# Reading a minibinder's interface with xylose isomerase

The binder covers a stretch of xylose isomerase made up of a helix near the start of the chain, the loop that follows it, and several neighbouring strands. This surface mixes small and hydrophobic side chains with arginines and exposed backbone. The binder, a 78-residue miniprotein, meets it with three strands and a helix.

Target sequence: MSTTQSDGIEATLSGCRPAEIDPIVVDAADLESTAPEHLRDLKAEFAARGYQPATLSVSGRFDGGDTLATQREADRLREFVRAASFLGAGRIEVRLDEVADRDAAEPALSALAERARREGVELVRVDDGSAAA

Starting binder sequence: GRRLKRFYDLSFQGEPSSDGWIRTVVYLDEFEVDEEEESEEDERRLYSQPLAIFEVPKELYPDFVRLAEELAEELNRQ

Backbone model:
Amino acid sequence: MSTTQSDGIEATLSGCRPAEIDPIVVDAADLESTAPEHLRDLKAEFAARGYQPATLSVSGRFDGGDTLATQREADRLREFVRAASFLGAGRIEVRLDEVADRDAAEPALSALAERARREGVELVRVDDGSAAA
Amino acid sequence: GRRLKRFYDLSFQGEPSSDGWIRTVVYLDEFEVDEEEESEEDERRLYSQPLAIFEVPKELYPDFVRLAEELAEELNRQ
Repeated sequence: MSTTQSDGIEATLSGCRPAEIDPIVVDAADLESTAPEHLRDLKAEFAARGYQPATLSVSGRFDGGDTLATQREADRLREFVRAASFLGAGRIEVRLDEVADRDAAEPALSALAERARREGVELVRVDDGSAAA
Repeated sequence: GRRLKRFYDLSFQGEPSSDGWIRTVVYLDEFEVDEEEESEEDERRLYSQPLAIFEVPKELYPDFVRLAEELAEELNRQ
């Protein structure tokens, strides 16, 4: 990286400033409720303590290859996409465990990602790396 | 055995904050790829973590996002 001037980089850095708010990950398993009023209150409580829920993290299980099971899981995850929106998170992280049937999950996750975008939420998938061992 | 390589990327999510400013969350993503595969579809995201929040002037937001590509390239050169 060059330490001498830049044209755009120094101008960009000079114009930006760190916020006085720390981003955090909220685990969906820790939510007491997904009611919109509860989530907005929780967002406000985090903000009062200097935190921003930046990511809602949720486990996804697609281990059956069964169309019905896949649809039920997609429906469950869709509810958390809405939760992320109410919480003010710009990203929902779907953690796929090591038994996930990725071929069966791909269409459901793509559709879910499209829905998330309409809610202002980016869906990202996080794979368990243990299968590489 | 397979040869697996890890690489990093920086990504951003922004929302309007106050007049003319965008509150931007910076995320660090870690990926794993099989060096013998030819497709991006073989990339697996192992981790995604929010790192920091910046207030970015709206007119500079595209430049700020482009900075992520430069920083990610530097991270991966190590």

All structures and effects here are computed, and none has been confirmed by experiment. Every change is to the binder, and each mutant is built from and compared with the working design, the best so far.

## 1. L4F + R45A

Q: Is L4F + R45A predicted to strengthen or weaken the complex?

A: Weaken it. Binder Arg45, in the third strand, lies against target Val124, Arg125 and Val126 and hydrogen-bonds to the Arg125 backbone. Alanine keeps only the Val126 contact and the backbone pairing with target Asp127. The shorter reach is a likely cause, although L4F, which makes no stable target contact, could contribute.

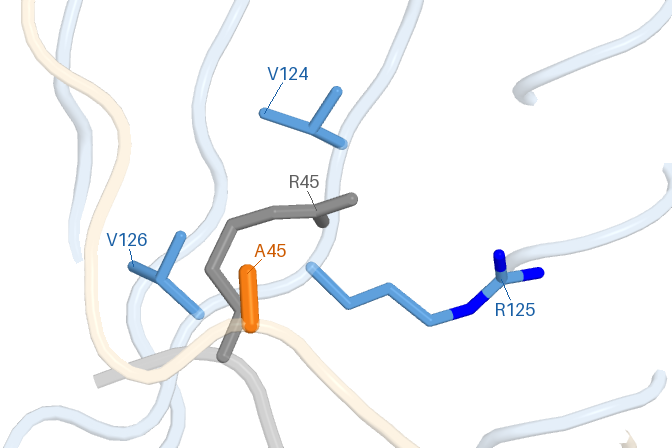
R45A beside target Val124, Arg125 and Val126, with the old side chain gray, the new one orange and target residues blue. The close-ups each come from a single predicted structure, whose polar contacts are dashed; the discussion ignores those that don't recur across predictions.

## 2. L4M + E55H

Q: In predicted binding, is L4M + E55H an improvement or a regression?

A: Neither; it performs on par. Binder position 55 bonds to target Arg17 backbone to backbone, which histidine can do as well as glutamate. Its added contact with target Ala19 brings no evident gain, and Met4 stays clear of the target.

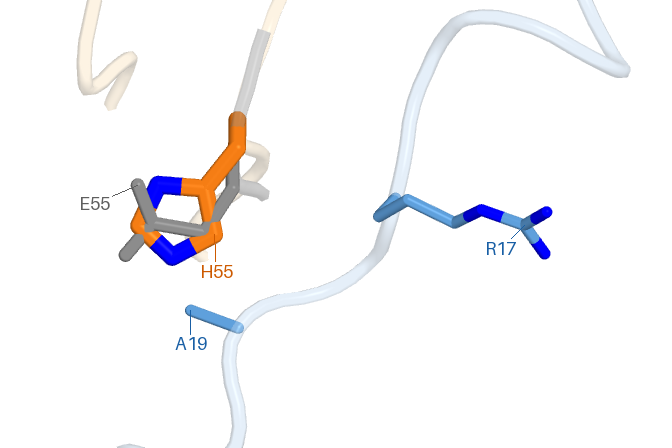
E55H with target Arg17 and Ala19.

## 3. R44M + F54Q

Q: Does R44M + F54Q leave predicted binding unchanged?

A: Yes, essentially. Met44 still rests on target Asp127 and removes a positive charge near target Arg102. Gln54 only grazes the loop where Phe54 sat against target Pro18. A small gain and a small loss may cancel, or neither may matter much.

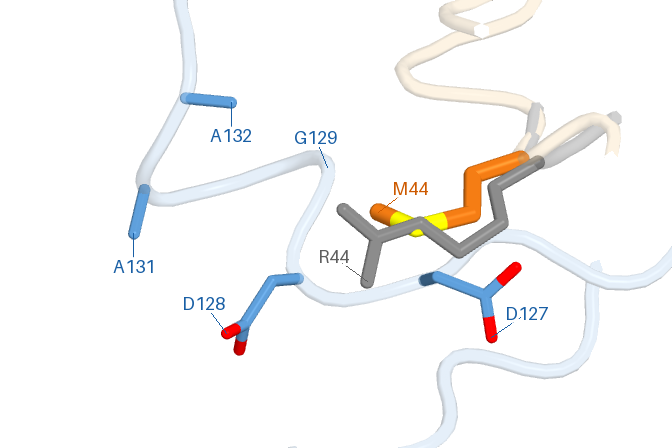
R44M with target Asp127, Asp128, Gly129, Ala131 and Ala132.

## 4. E32M + F64Q

Q: Is the modelled effect of E32M + F64Q on affinity enhancing, neutral or detrimental?

A: Strongly detrimental, and the mutant cannot be placed reliably on the target. In the working design, Phe64 of the binder's helix covers target Thr12 and Cys16, while Glu32 has no lasting contact. Replacing a hydrophobic ring with a polar amide is the likelier culprit, though the changes are not tested apart.

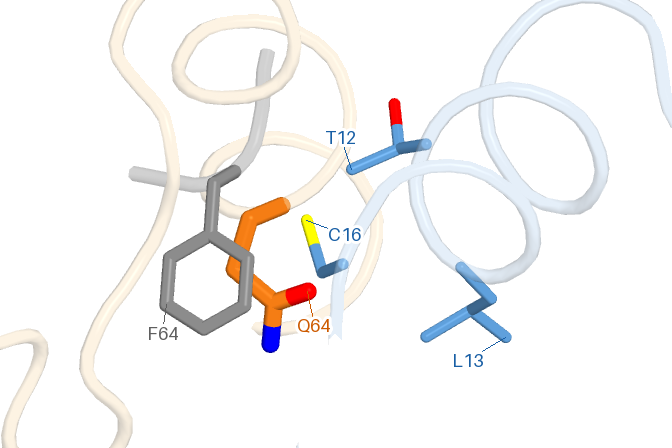
F64Q laid onto the working design's pose, with target Thr12, Leu13 and Cys16.

## 5. Q13N

Q: Should Q13N be expected to strengthen or weaken the complex?

A: Neither. Gln13, in the binder's first strand, touches target Gly90 and hydrogen-bonds to Glu122. The shorter asparagine bonds to the Gly90 backbone instead, apparently an even trade.

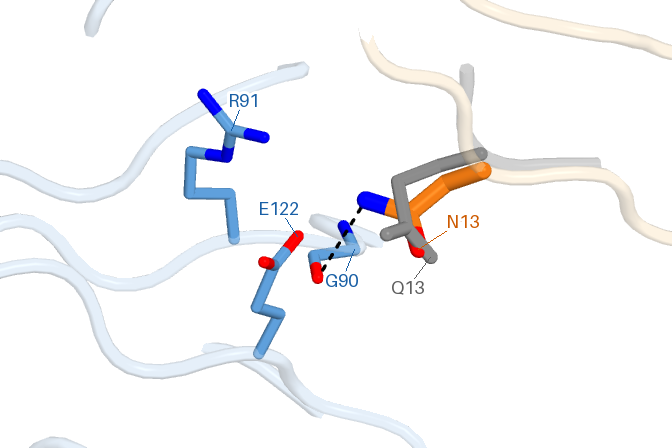
Q13N with target Gly90, Arg91 and Glu122.

## 6. L4H + D63N

Q: Does L4H + D63N improve on the working design's predicted binding, or regress?

A: It regresses badly, leaving the binding arrangement uncertain. Asp63, in the binder's helix, rests on target Thr12, and asparagine has much the same shape without the charge. Leu4 lies outside the interface but might support the binder's fold. The contacts do not explain so large a loss.

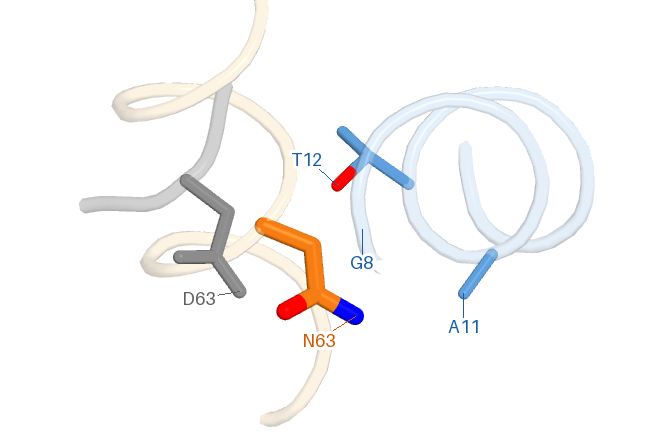
D63N laid onto the working design's pose, with target Gly8, Ala11 and Thr12.

## 7. P57L + L67S

Q: Is predicted binding unchanged by P57L + L67S?

A: No, it falls sharply, and no dependable complex emerges. Binder Pro57 ordinarily sits against target Gly15 and Cys16, and Leu67 against target Ile9 and Leu13. Leucine lacks proline's rigidity, and serine is small and polar for a hydrophobic patch. Either change could undo the fit along the target helix.

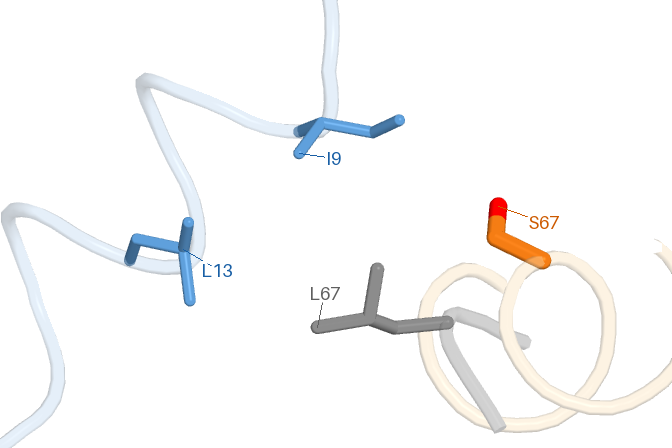
L67S laid onto the working design's pose, with target Ile9 and Leu13.

## 8. R45M + L60I

Q: How does R45M + L60I classify for predicted affinity: enhancing, neutral or detrimental?

A: Neutral. Met45 loses its hold on target Arg125 but, unlike alanine, still spans Val124 and Val126. This suggests that length matters more than charge here. Ile60, in the binder's helix, keeps leucine's contact with target Gly15 and also reaches Thr12.

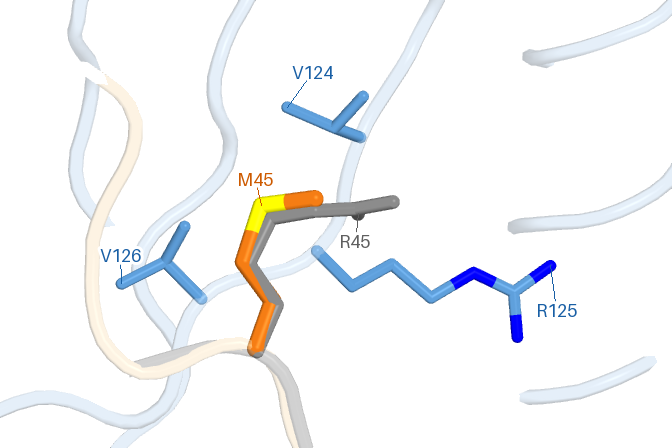
R45M with target Val124, Arg125 and Val126.

## 9. R44Q + E74D

Q: Does R44Q + E74D strengthen or weaken the modelled complex?

A: It weakens it greatly, with no trustworthy placement of the binder. Arg44 had rested on target Asp127, but methionine was tolerated there, so lost charge alone is a poor explanation. Glu74 has no stable target contact, though aspartate suits a helix less well. The cause remains unresolved.

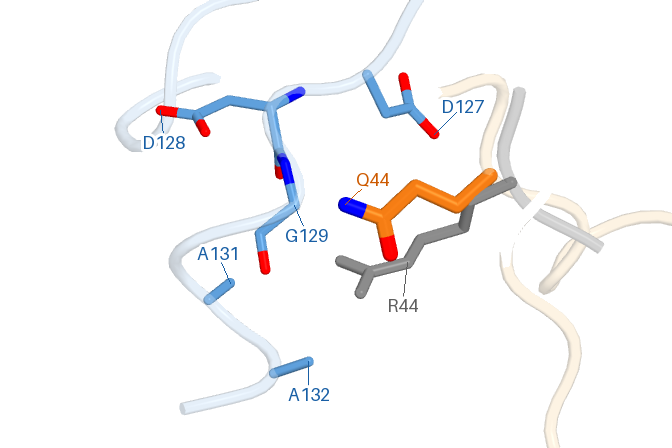
R44Q laid onto the working design's pose, with target Asp127, Asp128, Gly129, Ala131 and Ala132.

## 10. Q13N + Y47S

Q: For predicted binding, is Q13N + Y47S an improvement or a regression?

A: An improvement, and both changes enter the working design. Asn13 touches target Gly90 and bonds to its backbone, giving up Glu122. Since Q13N alone was neutral, the gain points to Y47S or to the combination. Tyrosine and serine at 47 both merely brush target Val126, so the contacts do not show why.

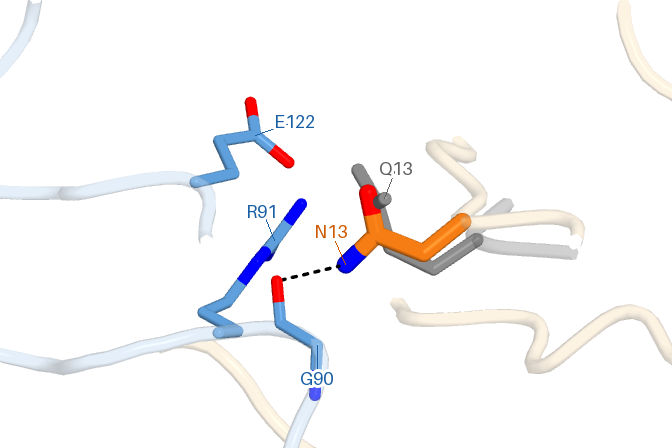
Q13N with target Gly90, Arg91 and Glu122.

## 11. A52I + I53F

Q: Does A52I + I53F leave modelled binding where it was?

A: No, it drops steeply, and the binder's position becomes uncertain. Binder Ile53 nestles among target Ala19, Ile21, Pro23 and Gln52, pairing its backbone with Ala19, while Ala52 just skims Pro23. Enlarging both neighbours may crowd this site and displace the strand.

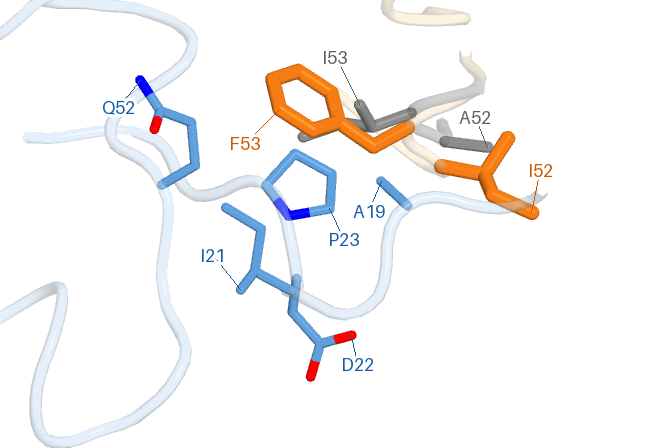
I53F and A52I with target Ala19, Ile21, Asp22, Pro23 and Gln52.

## 12. D9K

Q: Is D9K predicted to be enhancing, neutral or detrimental for affinity?

A: Enhancing, and it is carried forward. Neither aspartate nor lysine at this first-strand position holds a contact with the target, but binder Arg23 now hydrogen-bonds to target Gln52. The charge reversal may act indirectly, perhaps by shifting side chains across the binder's sheet.

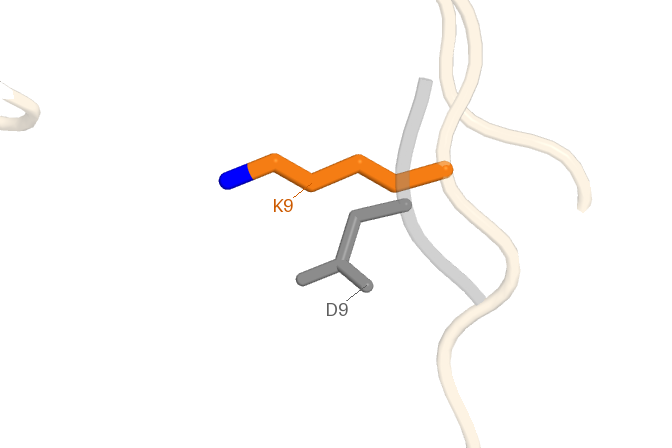
D9K, with no target residue close enough to be drawn.

## 13. F12L + F54W

Q: Is the complex predicted to be stronger or weaker with F12L + F54W?

A: Stronger, and the working design takes both changes. Where Phe54 rested on target Pro18, tryptophan's larger ring also covers Leu13, Cys16 and Arg17, bridging helix and loop. That plausibly explains the gain, although F12L, away from the interface, may share in it.

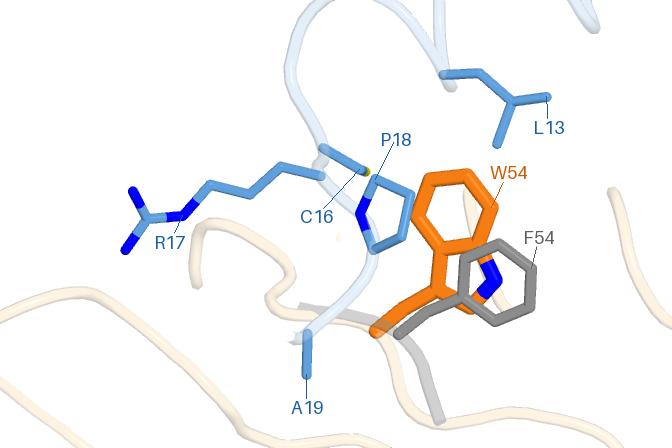
F54W with target Leu13, Cys16, Arg17, Pro18 and Ala19.

## 14. R44F + V56F

Q: Is R44F + V56F an improvement or a regression in computed binding?

A: A regression. Phe44 settles against target Arg102 and Asp127, where arginine now makes only glancing contact, but Phe56 loses valine's close fit on target Cys16. Binder Ile53 also loses its backbone bond to target Ala19, and Trp54 its contact with target Leu13. Bulk at 56 may lift the strand, a cost that a new salt bridge from binder Glu55 to target Arg17 fails to repay.

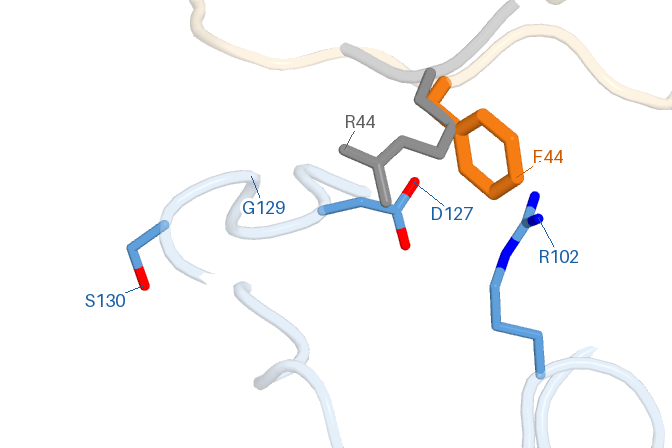
R44F with target Arg102, Asp127, Gly129 and Ser130.

## 15. Y27H + R77V

Q: Does predicted binding stay the same with Y27H + R77V?

A: Yes, about the same. His27, in the second strand, still lies against target Arg91 but loses tyrosine's packing and backbone hydrogen bond at target Ala54. Other contacts shift and may compensate, including a new salt bridge from binder Arg44 to target Asp127. Position 77, in a loop, stays off the target.

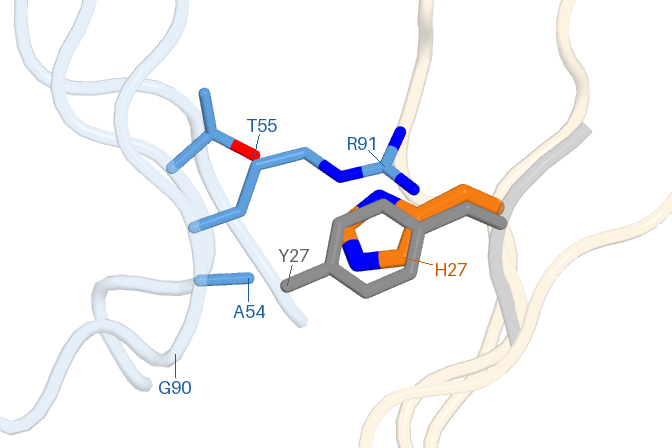
Y27H with target Ala54, Thr55, Gly90 and Arg91.

## 16. L46V + L67I

Q: Is the expected effect of L46V + L67I on affinity enhancing, neutral or detrimental?

A: Neutral. Ile67 preserves leucine's hydrophobic cover of target Ile9 and Leu13 and also touches Thr12. Position 46 only brushes target Val126 and Asp127 with either side chain. Similar chemistry appears to give a similar fit.

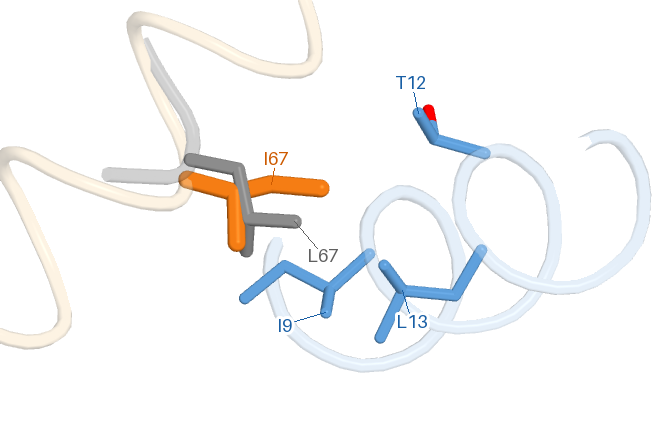
L67I with target Ile9, Thr12 and Leu13.

## The best design and what the target wants

The best design is mutant 13, carrying D9K + F12L + Q13N + Y47S + F54W. Its predicted binding is far better than the starting design's, and its interface is modelled with confidence.

Final binder sequence: GRRLKRFYKLSLNGEPSSDGWIRTVVYLDEFEVDEEEESEEDERRLSSQPLAIWEVPKELYPDFVRLAEELAEELNRQ

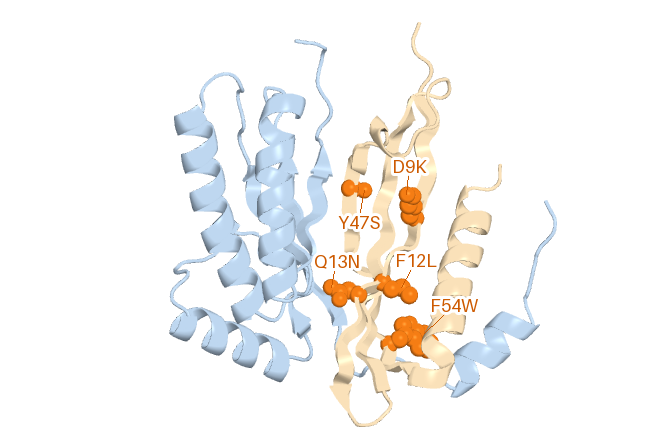
The whole final complex, with the target pale blue, the binder pale orange and side chains that differ from the start as orange spheres.

The predictions favor a third strand that pairs its backbone with target Arg17, Ala19 and Asp127. Along it, they favor a long side chain at binder position 45 across the target's valines, compact hydrophobic residues at Pro50, Ile53, Val56 and Pro57, and tryptophan at 54. Against the target helix, they favor hydrophobic residues at binder positions 60, 64 and 67. Around target Arg91, the best design keeps polar partners in Ser11, Asp29 and Ser48, with an aromatic ring at 27. Lys9 and Ser47 appear to help indirectly.

The predictions argue against alanine at 45, added bulk at 52, 53 or 56, and polar residues at 64 or 67, though each warning comes from paired changes. Even mild-looking changes in the binder's helix call for caution, since D63N and E74D each appear in a mutant with far poorer predicted binding.